Fitting a minibinder to an ACT domain-containing protein

How can a small helical protein cover greasy side chains while accommodating the charges around them? That was the problem at this site on an ACT domain-containing protein from Bacillota, where aromatic and aliphatic residues lay among arginines and glutamates. No one measured binding here; every structure and outcome came from a predictive model.

The target sequence was: MKNRIQKIDAFRITIERRKLARDEKSVQKIFKVLEECGIPCECMAINIDWLAIVMREEERWKVKRFVEQLNRELSNTDICINGKIVLLYLENGQMTSRRIGMLISSLAIQDVDIVMQRYIRCEDRLVIGTSVEDAGRAQEIIREVIASDYQA

The 64-residue starting binder was: SLDQSRREYAGYFELMRIVDEARANGEDTDAVAEAAIVRIAEEDDDDEVREFLSENKEDIVNDR

The two are predicted to dock like this:
């Protein structure tokens, strides 16, 4: 049971530039700088004017170089280092749309602020991001849902 | 992984180029986008790319 939910300390970096979502060259530069700095990202999200990158807290020491290099590569770009979050990884949970829906709904009913979610099908891994304050409660809720639903 | 993200965004920008061309030619951008997503995802044999493109289709079609 305990090895079904892994907690990882993480944080977000938000890269904001007007119409970033249409600017392939700028996005490629971001990938280039991430690779050059040796930063593994947990996930990315893009919207019209911004790209968010989630990385592990243990990688935070690399952020200064990443920001410095990215500022040299991109103009008119705001880079914001957001606060700490917690990623809850549920692996080998045999996830279906129903099970994911039950987990998300249970968290929402208990007022957990889900700041990100992603299911990685090839790894059978559900990732749920929460605030630091909500992480313990979120973990307990997930354990309860798993225990009641997975009674095998 | 960074490699998976590179593949997703490579597909994203390819879809954008296809839809931009369809729009310029007065074609049905929704239909063109749907066909392109299928083709791009099949070439990569990558369900994650298909899902990513589907999630972003409307923004691309609506030129946002």
């Amino acid at each position: 049971m305990k090895n079904r939910i892994q907690k990882i300390d993480a944080f977000r970096i938000t890269i904001e530039r007007r119409k970033l979502a249409r600017d392939e060259k700028s996005v490629q530069k971001i990938f280039k700088v991430l690779e050059e700095c040796g930063i593994p990202c947990e996930c990315m999200a893009i919207n019209i004017d911004w790209l968010a990158i989630v990385m592990r807290e243990e990688e935070r020491w690399k952020v200064k170089r990443f920001v410095e290099q990215l500022n040299r590569e991109l103009s008119n770009t705001d880079i914001c280092i957001n606060g700490k979050i917690v990623l809850l990884y549920l692996e080998n949970g045999q996830m279906t749309s129903r099970r994911i829906g039950m987990l998300i709904s249970s968290l929402a009913i208990q007022d957990v602020d889900i700041v990100m979610q992603r299911y990685i099908r090839c790894e059978d891994r559900l990732v749920i991001g929460t605030s630091v304050e909500d992480a313990g409660r979120a973990q307990e809720i997930i354990r309860e849902v798993i225990a009641s639903d997975y009674q095998a | 992984s960074l490699d998976q993200s590179r593949r997703e965004y490579a597909g994203y920008f390819e879809l954008m180029r296809i839809v931009d061309e369809a729009r310029a030619n007065g074609e049905d951008t929704d239909a063109v986008a749907e066909a392109a997503i299928v083709r791009i995802a099949e070439e990569d044999d990558d369900d994650e790319v298909r899902e990513f493109l589907s999630e972003n289709k409307e923004d691309i079609v609506n030129d946002r």

Each trial made swaps in the binder and was compared with the baseline, the best design up to that point.

The first trial put glycine in place of Asp3 and methionine in place of Asp44, neither of which had a steady target contact. Computed binding went down, and the model could not place the binder confidently. Lost contacts did not explain this, though glycine may have loosened the first helix.

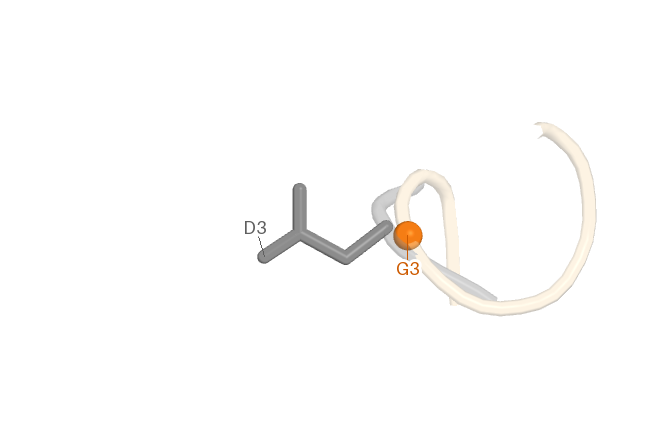
Glycine in place of Asp3, with no target residue near enough to draw; close-ups show old side chains gray, new ones orange and target residues blue. The close-ups each come from a single predicted structure, whose polar contacts are dashed; some don't hold up in repeat predictions, and the text doesn't count them.

Next came tyrosine in place of Phe13, which lay against the target's Arg22, Asp23, Glu24 and Val27, and leucine in place of Asp20, which paired with that arginine. This was a poorer predicted binder, with no reliable pose. An awkward hydroxyl or the missing salt bridge could have been responsible.

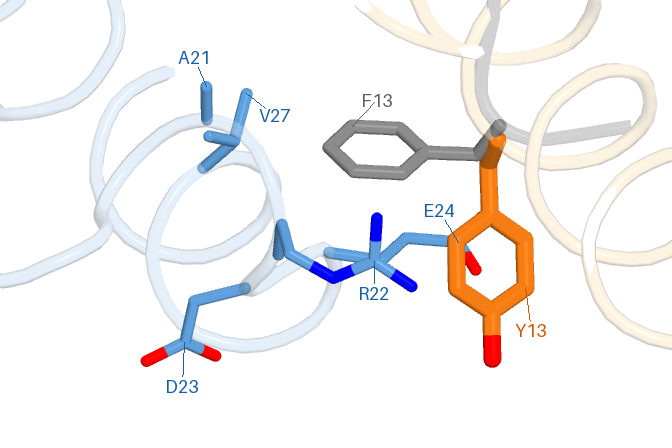
Tyrosine in place of Phe13, beside target residues Ala21 to Glu24 and Val27.

The third trial used serine in place of Tyr9 and leucine in place of Glu48. The tyrosine touched the target's Val27, Phe31, Met44 and Ile46, while the glutamate hydrogen-bonded to its Arg121 backbone. The pair was expected to hurt. Placement became uncertain, plausibly because serine covered little greasy surface and leucine's side chain could not hydrogen-bond.

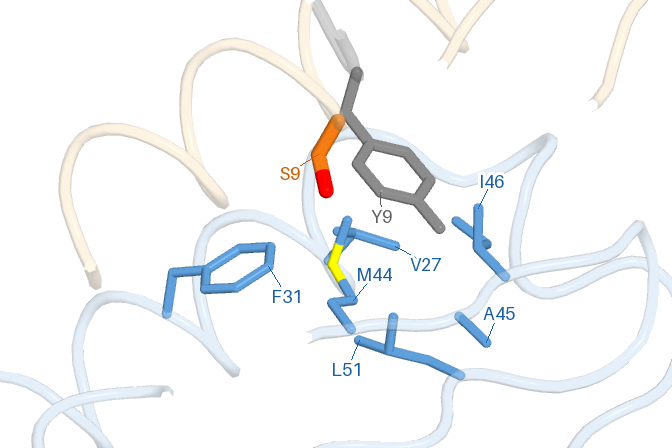
Serine in place of Tyr9, near the target's Val27, Phe31, Met44 and Ile46.

Then came arginine in place of Tyr12, which rested on the target's Ala21 and hydrogen-bonded to its backbone. Computed binding went up, making this the baseline. Arg12 lay against the target's Ile46, and the binder's Tyr9 reached the target's Leu51. With no new salt bridge, the benefit probably came from a flexible chain permitting better packing.

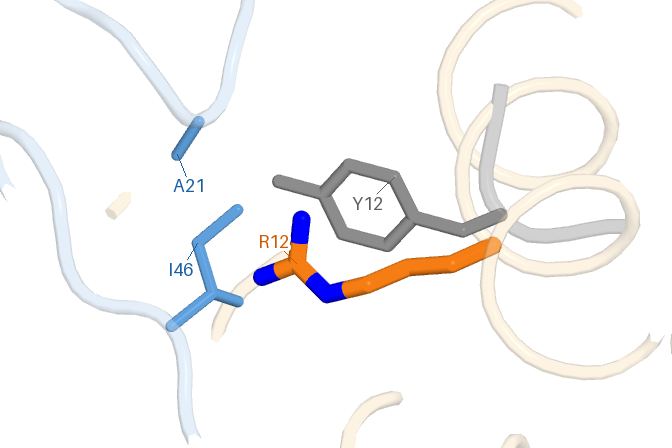
Arginine in place of Tyr12, with the target's Ala21 and Ile46.

The fifth trial combined aspartate in place of Glu8, the partner of the target's Arg118, with tyrosine in place of Phe13, which now spanned the target's Ala21 to Glu24 and Val27. Computed binding fell sharply, leaving no dependable pose. Aspartate kept the charge but perhaps lacked the reach, and tyrosine remained a suspect too.

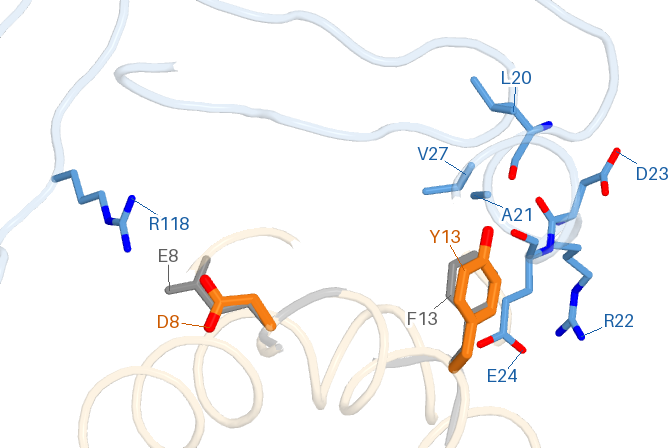
Tyrosine in place of Phe13 and aspartate in place of Glu8, with target residues including Glu24, Val27 and Arg118.

The sixth tried leucine in place of Phe13, over that same stretch, and glutamine in place of Glu51, which formed a salt bridge with the target's Arg121. The result was a better predicted binder, and both swaps were kept. Leu13 touched only the target's Glu24, Gln51 grazed its Tyr119, and the pose shifted. Despite some losses, new hydrogen bonds joined the binder's Ser1, Arg6 and Tyr9 to the target's Cys41, Gln28 and Ala21, respectively. A smaller side chain may have let the helix settle, though neither swap was tested alone.

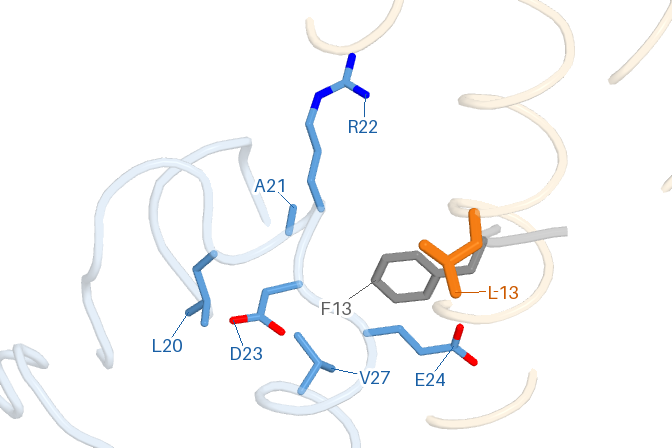
Leucine in place of Phe13, alongside the target's Leu20 to Glu24 and Val27.

Another trial took aspartate in place of Glu8, still paired with the target's Arg118, and asparagine in place of Leu13, which leaned on its Glu24. These swaps were expected to hurt badly, and no convincing pose emerged. The shortened acid was again a candidate, as was replacing a helix-friendly leucine with a polar amide.

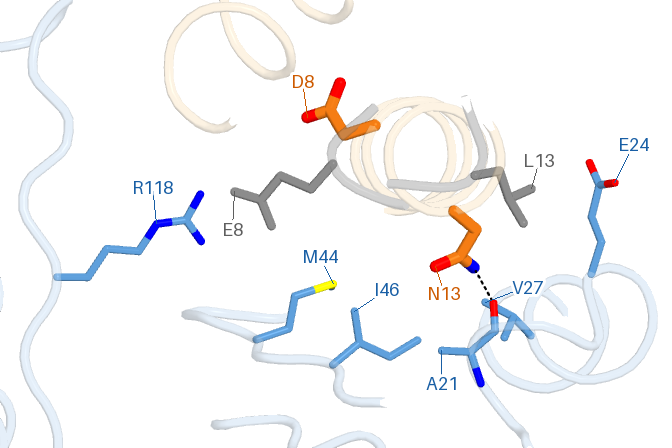
Asparagine in place of Leu13 and aspartate in place of Glu8, near the target's Glu24, Val27 and Arg118.

The eighth trial introduced methionine in place of Leu2, alanine in place of Arg6 and proline in place of Arg12. On the target, Leu2 touched Phe31, Leu34 and Glu35; Arg6 engaged Gln28, Phe31 and Glu35; and Arg12 met Ile46. This was a far poorer predicted binder, without a trustworthy pose. Alanine could not supply arginine's polar bonds, and proline probably disrupted the helix.

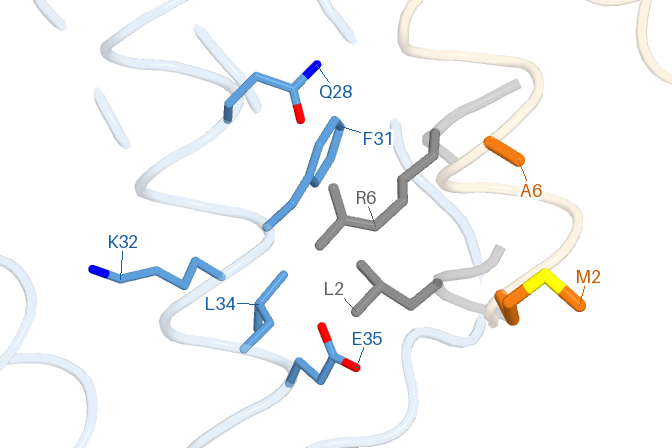
Methionine in place of Leu2 and alanine in place of Arg6, by the target's Gln28, Phe31, Leu34 and Glu35.

The ninth placed tyrosine in place of both Leu2 and Arg6, neighbors on the target's Phe31, and glutamate in place of Gln51, which brushed its Tyr119. Computed binding dropped steeply. Tyr2 reached further, to the target's Ile39, Cys41 and Met44, and Glu51 regained Arg121. But Tyr6 lacked the bonds to the target's Gln28 and Glu35, and the binder's Tyr9 left Phe31. Those losses may have outweighed the added packing.

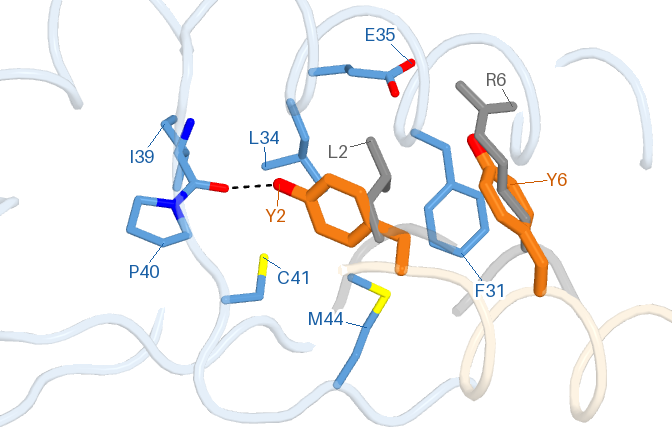
Tyrosines in place of Leu2 and Arg6, with the target's Phe31, Glu35, Cys41 and Met44.

Then came phenylalanine in place of Tyr9, now hydrogen-bonded to the target's Ala21 backbone, and leucine in place of Met16, which rested on its Arg22. The combination was expected to hurt considerably. Both replacements kept their packing partners, but the Ala21 bond vanished, as did the binder's Ser1 and Ser5 contacts with the target's Cys41 and Phe31. The tyrosine hydroxyl may have helped position the helix, although Leu16 could also have mattered.

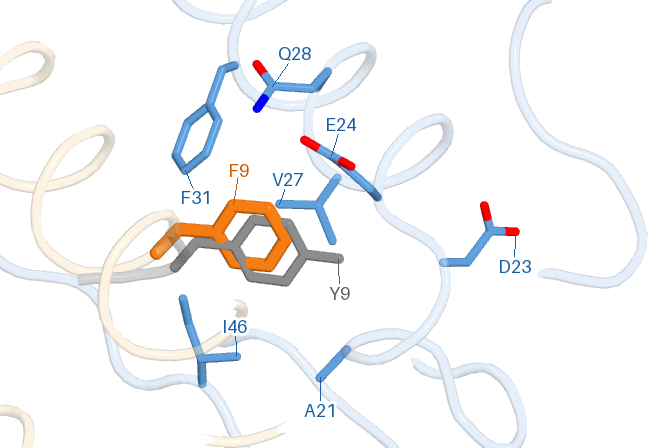
Phenylalanine in place of Tyr9, among the target's Ala21, Glu24, Val27, Phe31 and Ile46.

The eleventh trial had phenylalanine in place of Leu13, against the target's Glu24, and glutamine in place of Arg64, which skimmed its Lys19. Down went computed binding. Gln64 found no steady partner, and Phe13 recovered its broad footprint, but the hydrogen bonds gained in the sixth trial disappeared. This suggested that the ring favored a less productive pose.

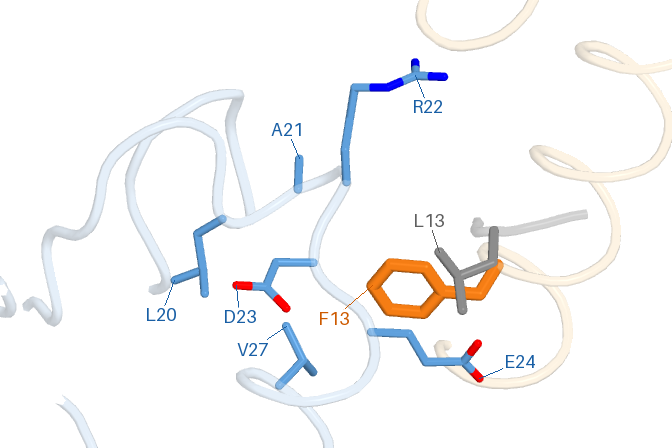
Phenylalanine in place of Leu13, next to the target's Leu20 to Glu24 and Val27.

The twelfth brought tyrosine in place of Ser5, glycine in place of Tyr9 and alanine in place of Leu13. Ser5 touched the target's Phe31 and Met44, Tyr9 bridged from its Ala21 to Phe31 and Ile46, and Leu13 met its Glu24. Predicted binding was much poorer, and the pose was unresolved. Stripping away the central ring seemed the likeliest cause.

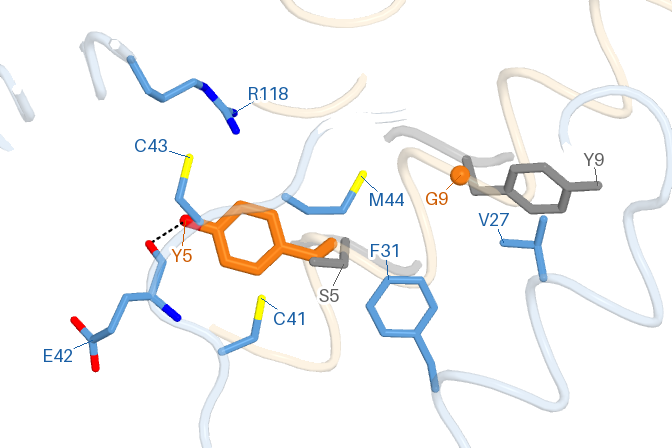
Tyrosine in place of Ser5 and glycine in place of Tyr9, near the target's Val27, Phe31, Met44 and Arg118.

Next were alanine in place of Leu2, threonine in place of Glu8 and lysine in place of Asp20. The leucine covered the target's Phe31 and Leu34, while the acids paired with its Arg118 and Arg22. Computed binding plunged, with no credible placement. Reduced packing, missing salt bridges and a lysine facing arginine could all have contributed.

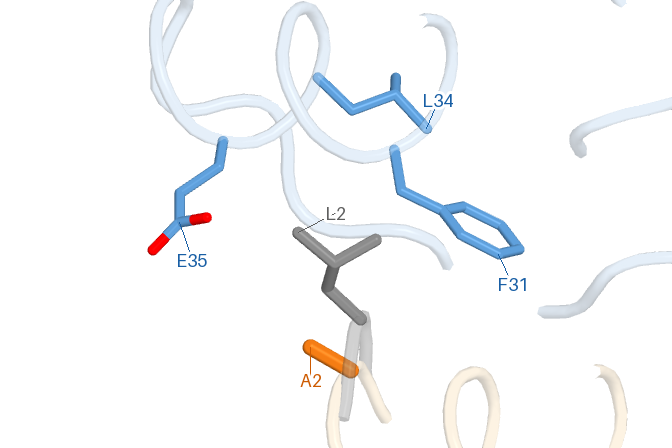
Alanine in place of Leu2, beside the target's Phe31, Leu34 and Glu35.

The fourteenth trial used methionine in place of Ser1, aspartate in place of Met16 and threonine in place of Glu55. Ser1 shared a backbone hydrogen bond with the target's Cys41, Met16 lay on its Arg22, and Glu55 had no steady partner. A much poorer predicted binder resulted. Asp16 formed a salt bridge with Arg22, but the Cys41 bond went, along with packing on the target's Phe31, Met44 and Ile48. The added charge pair apparently could not compensate.

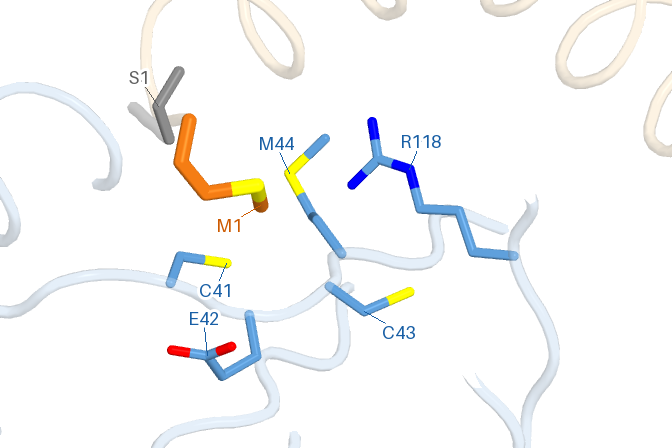
Methionine in place of Ser1, with the target's Cys41 to Met44 and Arg118.

The fifteenth tried tyrosine in place of Ser5, by the target's Phe31 and Met44, and serine in place of Asp59, which touched its Asn47 and Ile48. These swaps were expected to help, and they joined the baseline. Tyr5 nestled among the target's Phe31, Cys41, Cys43, Met44 and Arg118, hydrogen-bonding to that arginine and the Met44 backbone. Ser59 hydrogen-bonded to the target's Asn47, while Ser1 lost its bond to Cys41. The ring probably filled space that serine had left open, this time with Tyr9 intact, though Ser59 may have shared the credit.

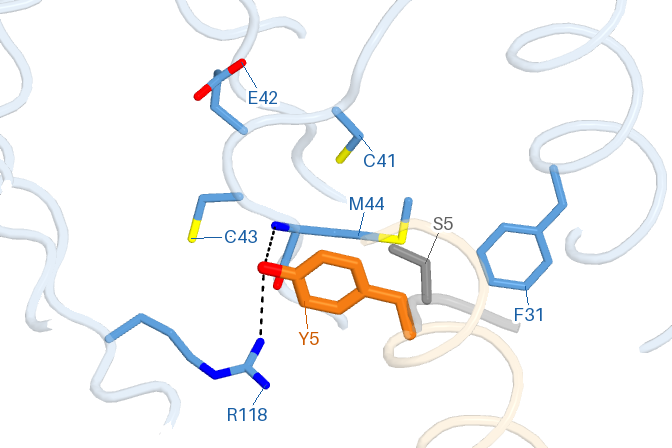
Tyrosine in place of Ser5, against the target's Phe31, Cys41 to Met44 and Arg118.

Then came proline in place of Arg6, which engaged the target's Gln28, Phe31 and Glu35. Computed binding fell a long way. Pro6 retained only Phe31, and the binder's Leu2 lost its packing. Proline likely both removed the polar bonds and distorted the start of the helix.

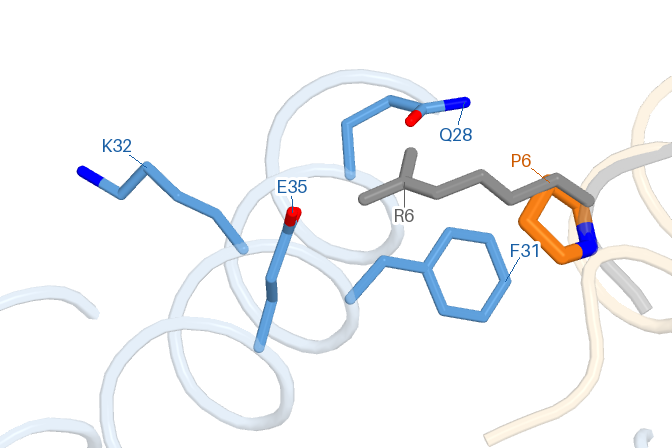
Proline in place of Arg6, facing the target's Gln28, Phe31, Lys32 and Glu35.

The seventeenth trial combined phenylalanine in place of Asp44, glutamate in place of Asp47 and leucine in place of Val61. Only Asp47 touched the target, lightly, at Arg121. Computed binding went up, and all were kept. The contacts offered no explanation, since they stayed essentially the same; the new residues may simply have suited the binder's helices better.

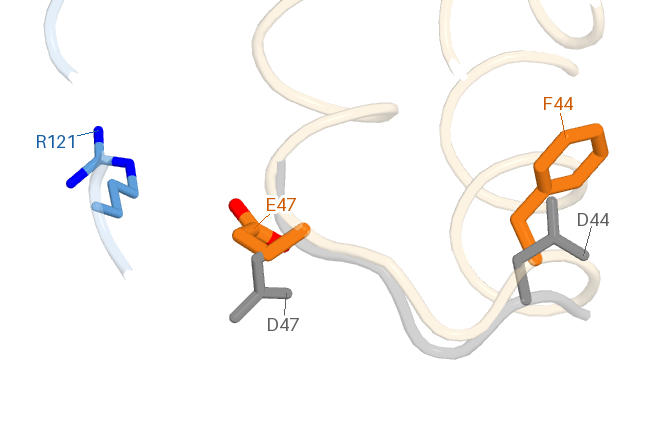
Glutamate in place of Asp47 and phenylalanine in place of Asp44, with the target's Arg121.

That design was the best overall, a far better predicted binder than the start, with a confidently modelled interface: SLDQYRREYAGRLELMRIVDEARANGEDTDAVAEAAIVRIAEEFDDEEVRQFLSENKESILNDR

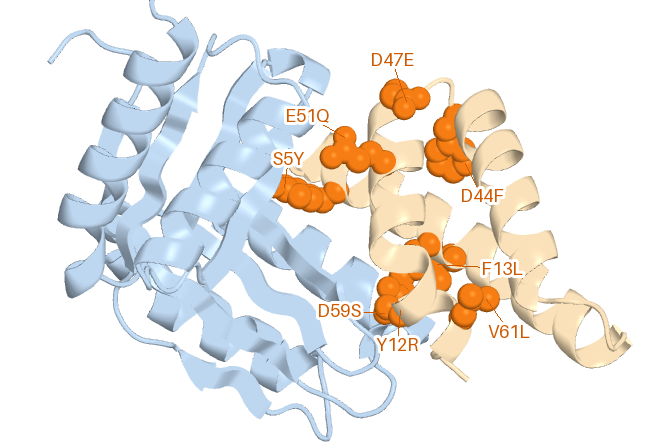
The final complex, with the target pale blue, the binder pale orange and side chains changed from the start as orange spheres.

What did this target want? The predictions favored a first helix that covered the target's Phe31 with Leu2, Tyr5, Arg6 and Tyr9, the tyrosines supplying both packing and hydrogen bonds, and the arginine reaching the target's Gln28 and Glu35. Further along the binder, they favored flexible Arg12, compact Leu13 and Met16 against the target's Ala21, Glu24 and Arg22. The binder's acidic Glu8 and Asp20 paired with the target's Arg118 and Arg22, while its Glu48, Ser59 and Asp63 added polar contacts with the target's Arg121, Asn47 and Arg22.

Although most swaps were tested in combination, the predictions argued against proline in the first helix, an aromatic ring at binder position 13, shortening Glu8, and giving up Arg6 or Tyr9. Extra packing or a new salt bridge was not reliably favored when it came at the expense of contacts elsewhere.